# Fitting a nanobody to a Knr4/Smi1-like protein

How does one binder satisfy a surface that mixes acidic side chains, greasy patches and exposed backbone? Burying hydrocarbon is favorable, but each polar group stripped of water needs a new partner. That is the problem posed by our target, a Knr4/Smi1-like domain-containing protein from Streptomyces.

Target sequence: MNDHLMGDEAAAQVWAAWARIETWMAAHAPGSLATVRPAATEKQITAAETELGVRLPPALRAWYLLHDGSVGTRTDDFQDTTDGSLVTNPEWRKTAWLPPCYAWYQLDRMVTKWQVRTTPEGGGHDRAHLPLAVTAGDTWSGLFMDADPERATFGRMAAWSIGALDHVGTSAFTLPQWLEEIASALEEGRCLRDANGADMPDLWPHLDEEDGALAWGDPEVMEEEDWTVHRGSR

Starting nanobody: QVQLQESGGGLVQAGGSLRLSCTTSGFTSGIDWMSWFRQAPGEEREFVGRIFVPGGRTRYADSVKGRFTISRDNAKNTFYLQMNSLKTEDTAVYYCAAHSFFDPDGFWGQGTQVTVSS

All structures and binding outcomes here are computed, not measured. Each step mutates the parent sequence, meaning the best nanobody so far, in its binding loops, CDR1 to CDR3. Numbering runs sequentially along each chain.

## F52V+P54N

Q: Does F52V+P54N bind more tightly than the starting sequence?

A: No, predicted binding is weaker. In the parent's CDR2, Phe52 rests on target Pro100 and Cys101, and Pro54 on target Thr135. The variant cannot be placed reliably, perhaps because it gives up both an aromatic face and proline's rigidity.

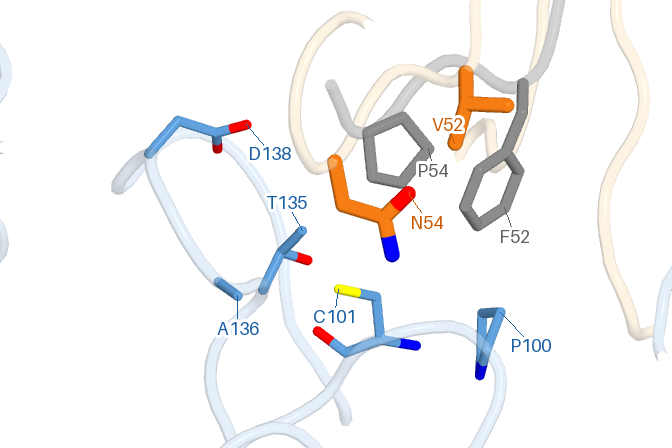
F52V+P54N near target Pro100, Cys101 and Thr135, with old side chains gray, new ones orange and target residues blue. The close-ups each come from a single predicted structure, whose polar contacts are dashed; the description keeps to bonds found in a majority of the models.

## W33I+R50E

Q: With W33I+R50E, does binding drop?

A: Yes, it is predicted to drop. Binder Trp33 covers target Met200, Asp202 and Leu203, while binder Arg50 forms a salt bridge with that aspartate. No dependable structure emerges, but glutamate would plausibly repel the acid, and isoleucine would cover less surface.

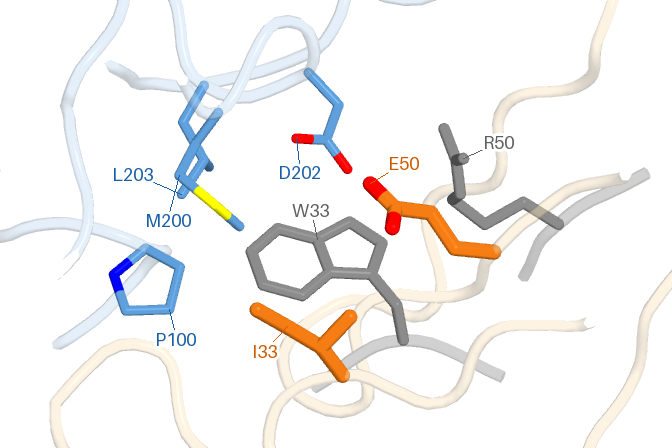
W33I+R50E beside target Met200, Asp202 and Leu203.

## S29W+R50G

Q: Is S29W+R50G a gain, a loss or a wash?

A: A predicted loss. Binder Ser29 only brushes the target around Ala159 and His167, where tryptophan may not fit, and glycine cannot keep the salt bridge to target Asp202. The variant's placement is uncertain.

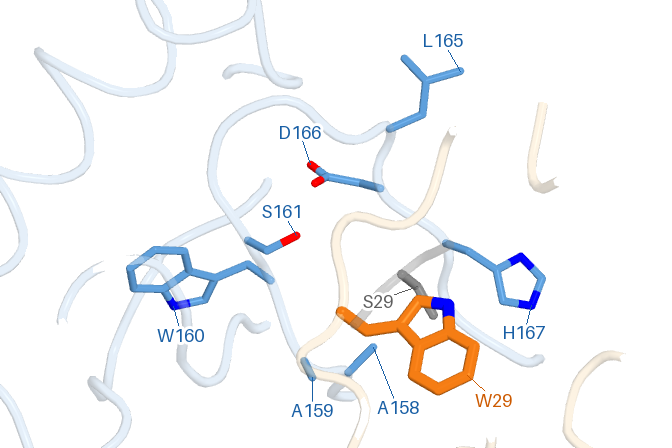
S29W near target Ala159, Ser161 and His167.

## F27P+F102Y

Q: Does F27P+F102Y hold on as well as its parent?

A: No, it is expected to hold less well, and its geometry is unresolved. Binder Phe102 sits among target Leu143, Met157, Phe173 and Trp178, a greasy pocket that may resist a hydroxyl. Proline could also distort CDR1 where Phe27 grazes target Leu165.

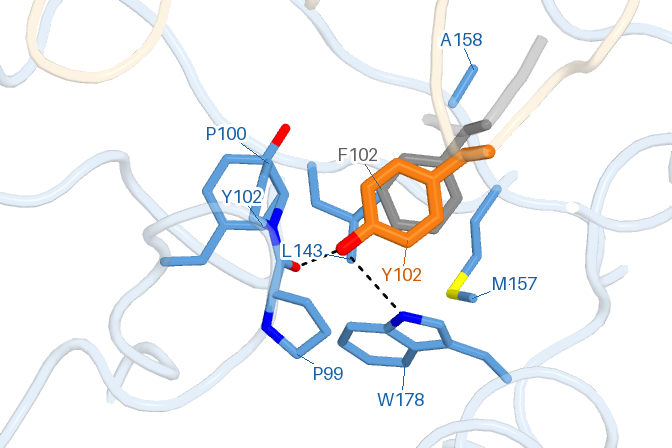
F102Y among target Leu143, Met157 and Trp178.

## I31F+F101L

Q: Does I31F+F101L bind more tightly?

A: Yes, far more tightly by prediction, and it becomes the parent sequence. In CDR1, Ile31 has no stable contact, whereas Phe31 makes a backbone hydrogen bond to target Ser161. In CDR3, Leu101 keeps target Phe173, Leu192 and Met200 from phenylalanine's broader footprint. The new ring may settle CDR1, or leucine may fit more easily; this step cannot separate them.

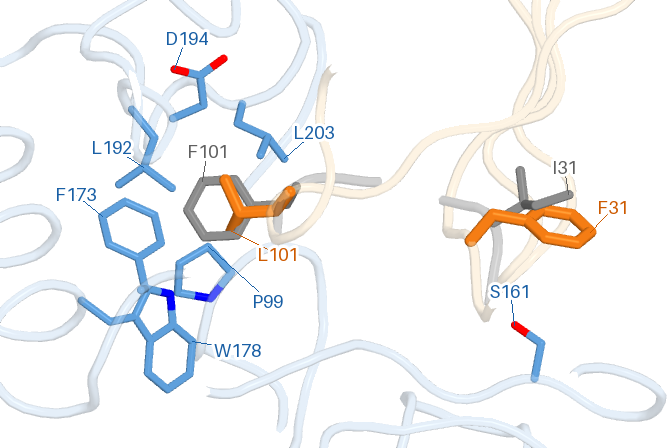
I31F+F101L with target Ser161, Phe173 and Leu192.

## F27I+R50N

Q: Does binding fall with F27I+R50N?

A: No, computed binding climbs, and both mutations carry forward. Where Phe27 leans on target Leu165, Ile27 bonds to its backbone and rests against target Ala164. Binder Thr28 and Gly30 now pair with the target backbone at His167 and Ala159, suggesting a better aligned CDR1. Asn50 hydrogen-bonds to target Asp202, whose salt bridge passes to binder Arg59.

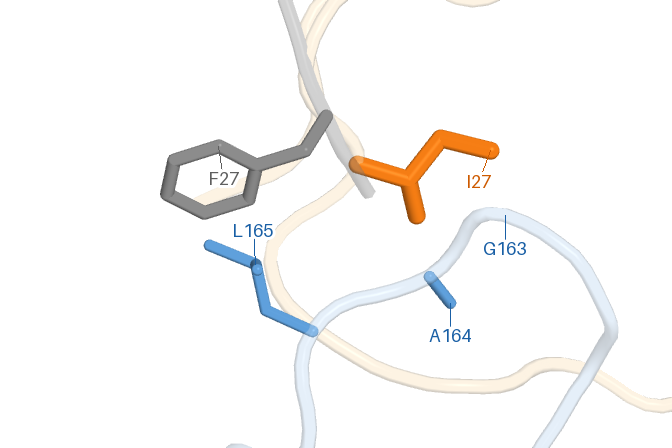
F27I beside target Ala164 and Leu165.

## G30L+N50H+S100L+F102W

Q: G30L+N50H+S100L+F102W: gain, loss or wash?

A: A large predicted loss, with no trustworthy structure. Every side chain grows: binder positions 30 and 100 beside target Ala159, 50 at target Asp202, and 102 in the greasy pocket. Crowding is a reasonable guess.

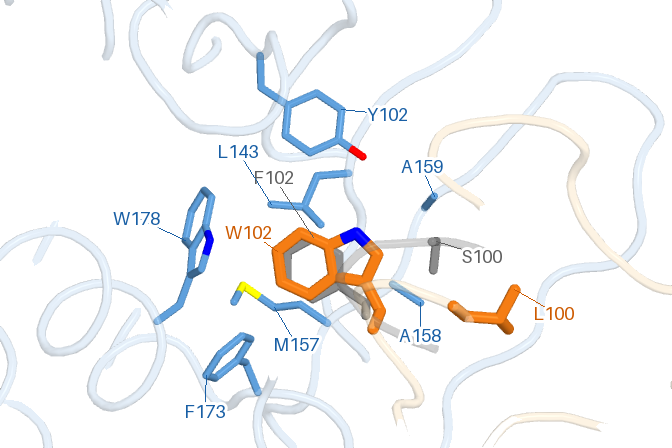
S100L+F102W near target Met157, Ala159 and Trp178.

## I27F+W33I+N50R+F52N

Q: Does I27F+W33I+N50R+F52N keep the parent's grip?

A: No, its modelled grip is far weaker. Binder positions 27 and 50 revert, while Trp33 and Phe52, both lying against target Pro100, lose their rings. Lost aromatic packing may matter, though the new contacts cannot be assigned.

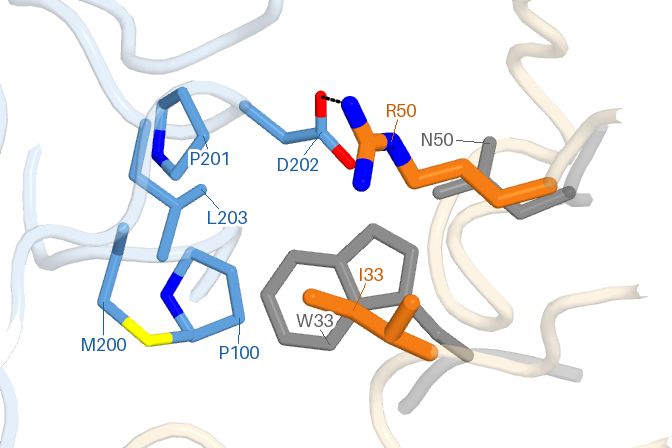
W33I+N50R near target Pro100, Met200 and Asp202.

## W33I+N50R

Q: Does W33I+N50R alone bind more tightly than the parent sequence?

A: No, predicted binding is much weaker. Arg50 regains its salt bridge to target Asp202, but Ile33 scarcely reaches target Met200, leaving tryptophan's broad contact unreplaced. The binder shifts, and CDR1 loses hydrogen bonds to target Ser161 and His167.

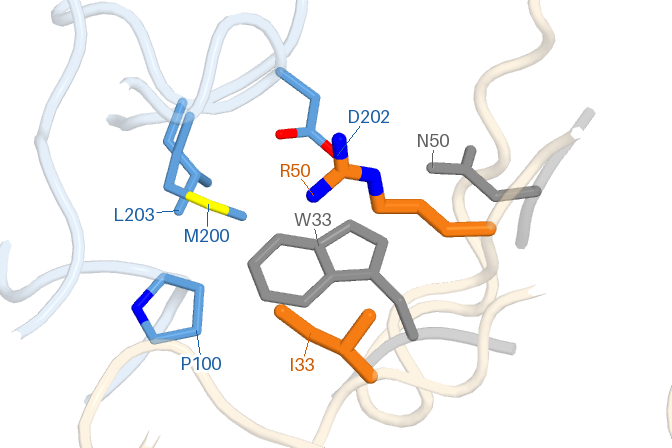
W33I+N50R with target Met200, Asp202 and Leu203.

## I27F+T28I

Q: Does I27F+T28I lower binding?

A: Yes, sharply, in the prediction. Phe27 keeps isoleucine's contacts, but Ile28 loses threonine's backbone bond to target His167, and binder Phe31 releases target Ser161. Side chains apparently influence how this loop's backbone lies.

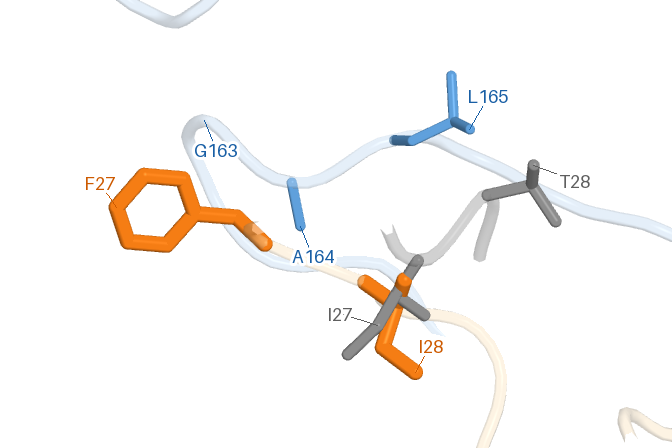
I27F+T28I near target Ala164 and Leu165, with the old binder laid onto the new pose.

## T28R+N50R+H99Y+L101I

Q: Is T28R+N50R+H99Y+L101I a gain, a loss or neither?

A: A predicted gain, giving a new parent sequence. Arg28 keeps the backbone bond to target His167 and also lies against that residue. Target Asp202 receives a salt bridge from Arg50 and a hydrogen bond from Tyr99, which presumably reaches farther than the unengaged histidine. Ile101, like leucine, nestles against target Pro99, Phe173 and Leu203.

No single mutation earns the credit, but Arg50's presence here makes W33I the likelier culprit in W33I+N50R.

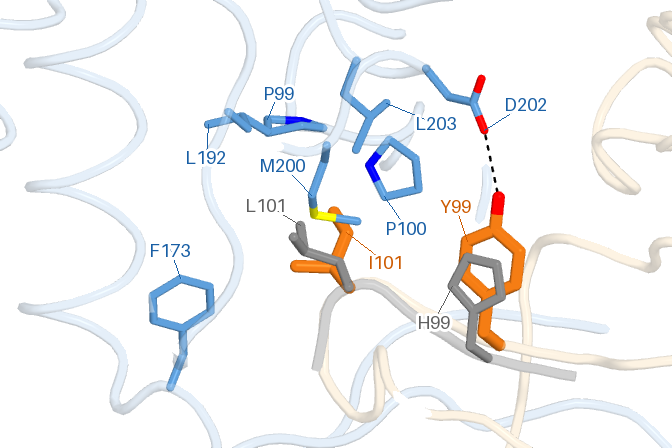
H99Y+L101I with target Pro99, Phe173 and Asp202.

## G55L+F107Y

Q: Does G55L+F107Y hold on as well as before?

A: Yes, and it is predicted to hold better, so both mutations stay. In CDR2, Gly55 merely skims the target near Leu86, whereas Leu55 meets target Trp92, probably burying more nonpolar surface. Tyr107 replaces an unengaged phenylalanine and only grazes target His167, although its contribution is not isolated.

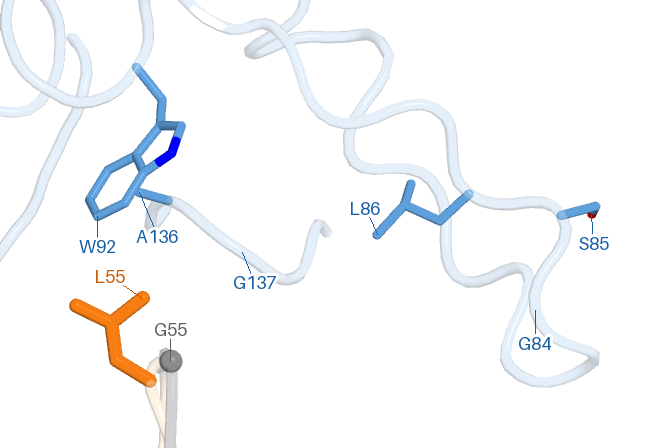
G55L near target Leu86 and Trp92.

## F31L+Y99L

Q: Is F31L+Y99L a tighter binder?

A: No, computed binding is far weaker. Neither leucine keeps a lasting contact, so the hydrogen bonds to target Ser161 and Asp202 vanish. Binder residues 26 to 28 also lose their backbone pairing, suggesting that CDR1 loosens broadly.

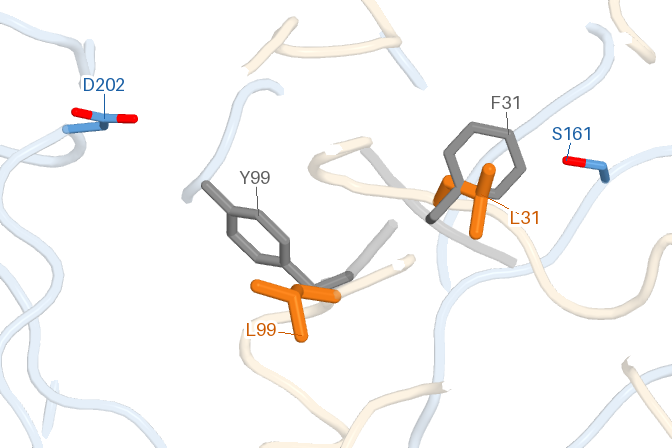
F31L+Y99L with target Ser161 and Asp202.

## I27F+R28T

Q: Judge I27F+R28T: does binding drop?

A: Yes, predicted binding drops steeply. Phe27 loses isoleucine's hold on target Ala164 and Leu165, and Thr28 bonds to the backbone of target Leu165 instead of His167. The loop seems to slip out of register.

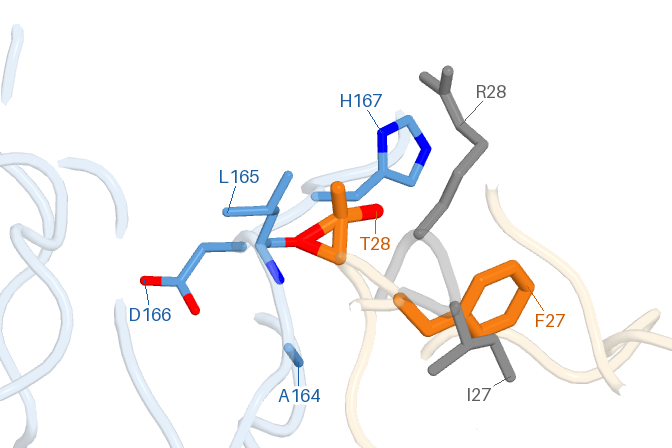
I27F+R28T along target Ala164, Leu165 and His167.

## F31L+Y99V

Q: And F31L+Y99V: gain, loss or wash?

A: A heavy predicted loss. Valine has no hydroxyl to offer target Asp202, and Leu31 again lacks the bond to target Ser161. Since that is a backbone bond, any help from phenylalanine's ring is probably indirect.

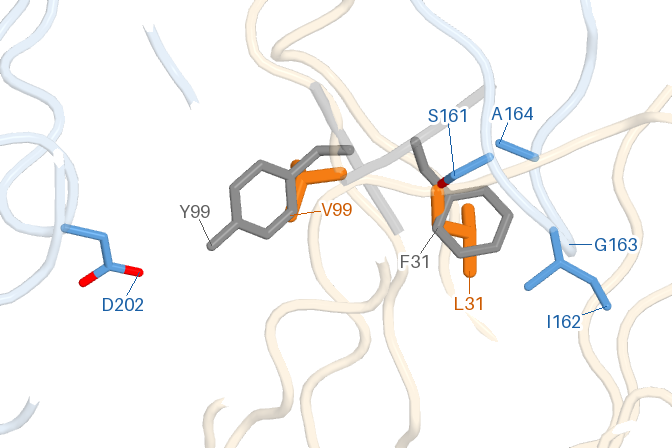
F31L+Y99V near target Ser161, Gly163 and Asp202.

## R28T+G30I

Q: Does R28T+G30I hold the target as firmly?

A: No, its expected hold is much poorer. Thr28 abandons target His167, and Ile30 loses glycine's backbone bond to target Ala159. A branched side chain may prevent the close approach that glycine allows.

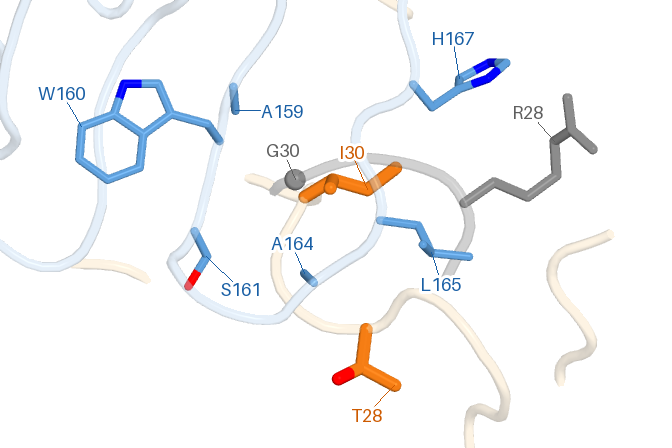
R28T+G30I beside target Ala159 and His167.

## R28I+W33I

Q: Does R28I+W33I tighten binding?

A: No, modelled binding weakens greatly. Ile28 pairs with target Leu165 rather than His167, and neighboring backbone bonds disappear. Ile33 touches target Asp202 but misses Pro100 and Leu203, which tryptophan reaches. Either change could be responsible.

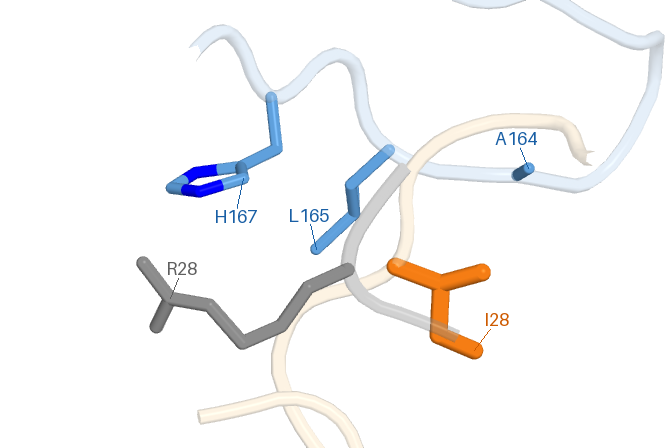
R28I near target Ala164, Leu165 and His167.

## What this target wants

The best design, predicted to bind far better than the start, carries F27I+T28R+I31F+G55L+H99Y+F101I+F107Y, with position 50 back at arginine.

Final sequence: QVQLQESGGGLVQAGGSLRLSCTTSGIRSGFDWMSWFRQAPGEEREFVGRIFVPLGRTRYADSVKGRFTISRDNAKNTFYLQMNSLKTEDTAVYYCAAYSIFDPDGYWGQGTQVTVSS

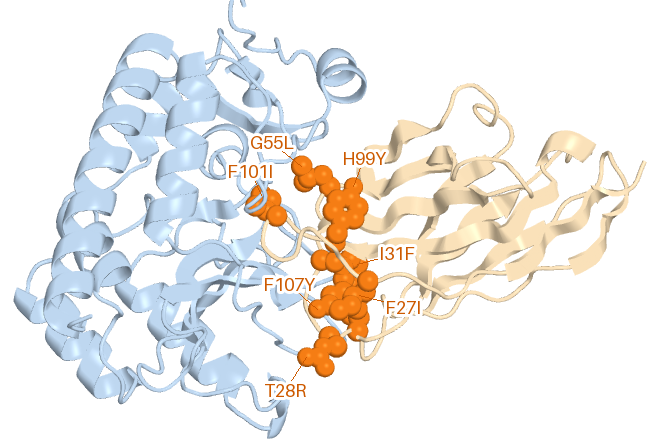
The final complex, with the target pale blue, the binder pale orange and side chains that differ from the start as orange spheres.

The predictions favor a CDR1 that hydrogen-bonds through its backbone along the target from Ala159 to His167, using binder Ile27, Arg28, a small Gly30 and an aromatic Phe31. They also favor nonpolar cover: binder Trp33 and Phe52 around target Pro100, Leu55 against target Trp92, and an aliphatic residue at 101 beside Phe102 in the greasy pocket. Target Asp202 suits hydrogen-bond donors, with tyrosine at binder position 99 and arginine or asparagine at 50, while binder Arg57 and Arg59 meet the acids from target Asp218 to Glu225.

Because mutations always come in groups, the cautions are inferences. The predictions disfavor variants that strip rings from binder positions 31, 33, 52 or 99, enlarge 30 or 102, put isoleucine at 28, or set an acid opposite target Asp202.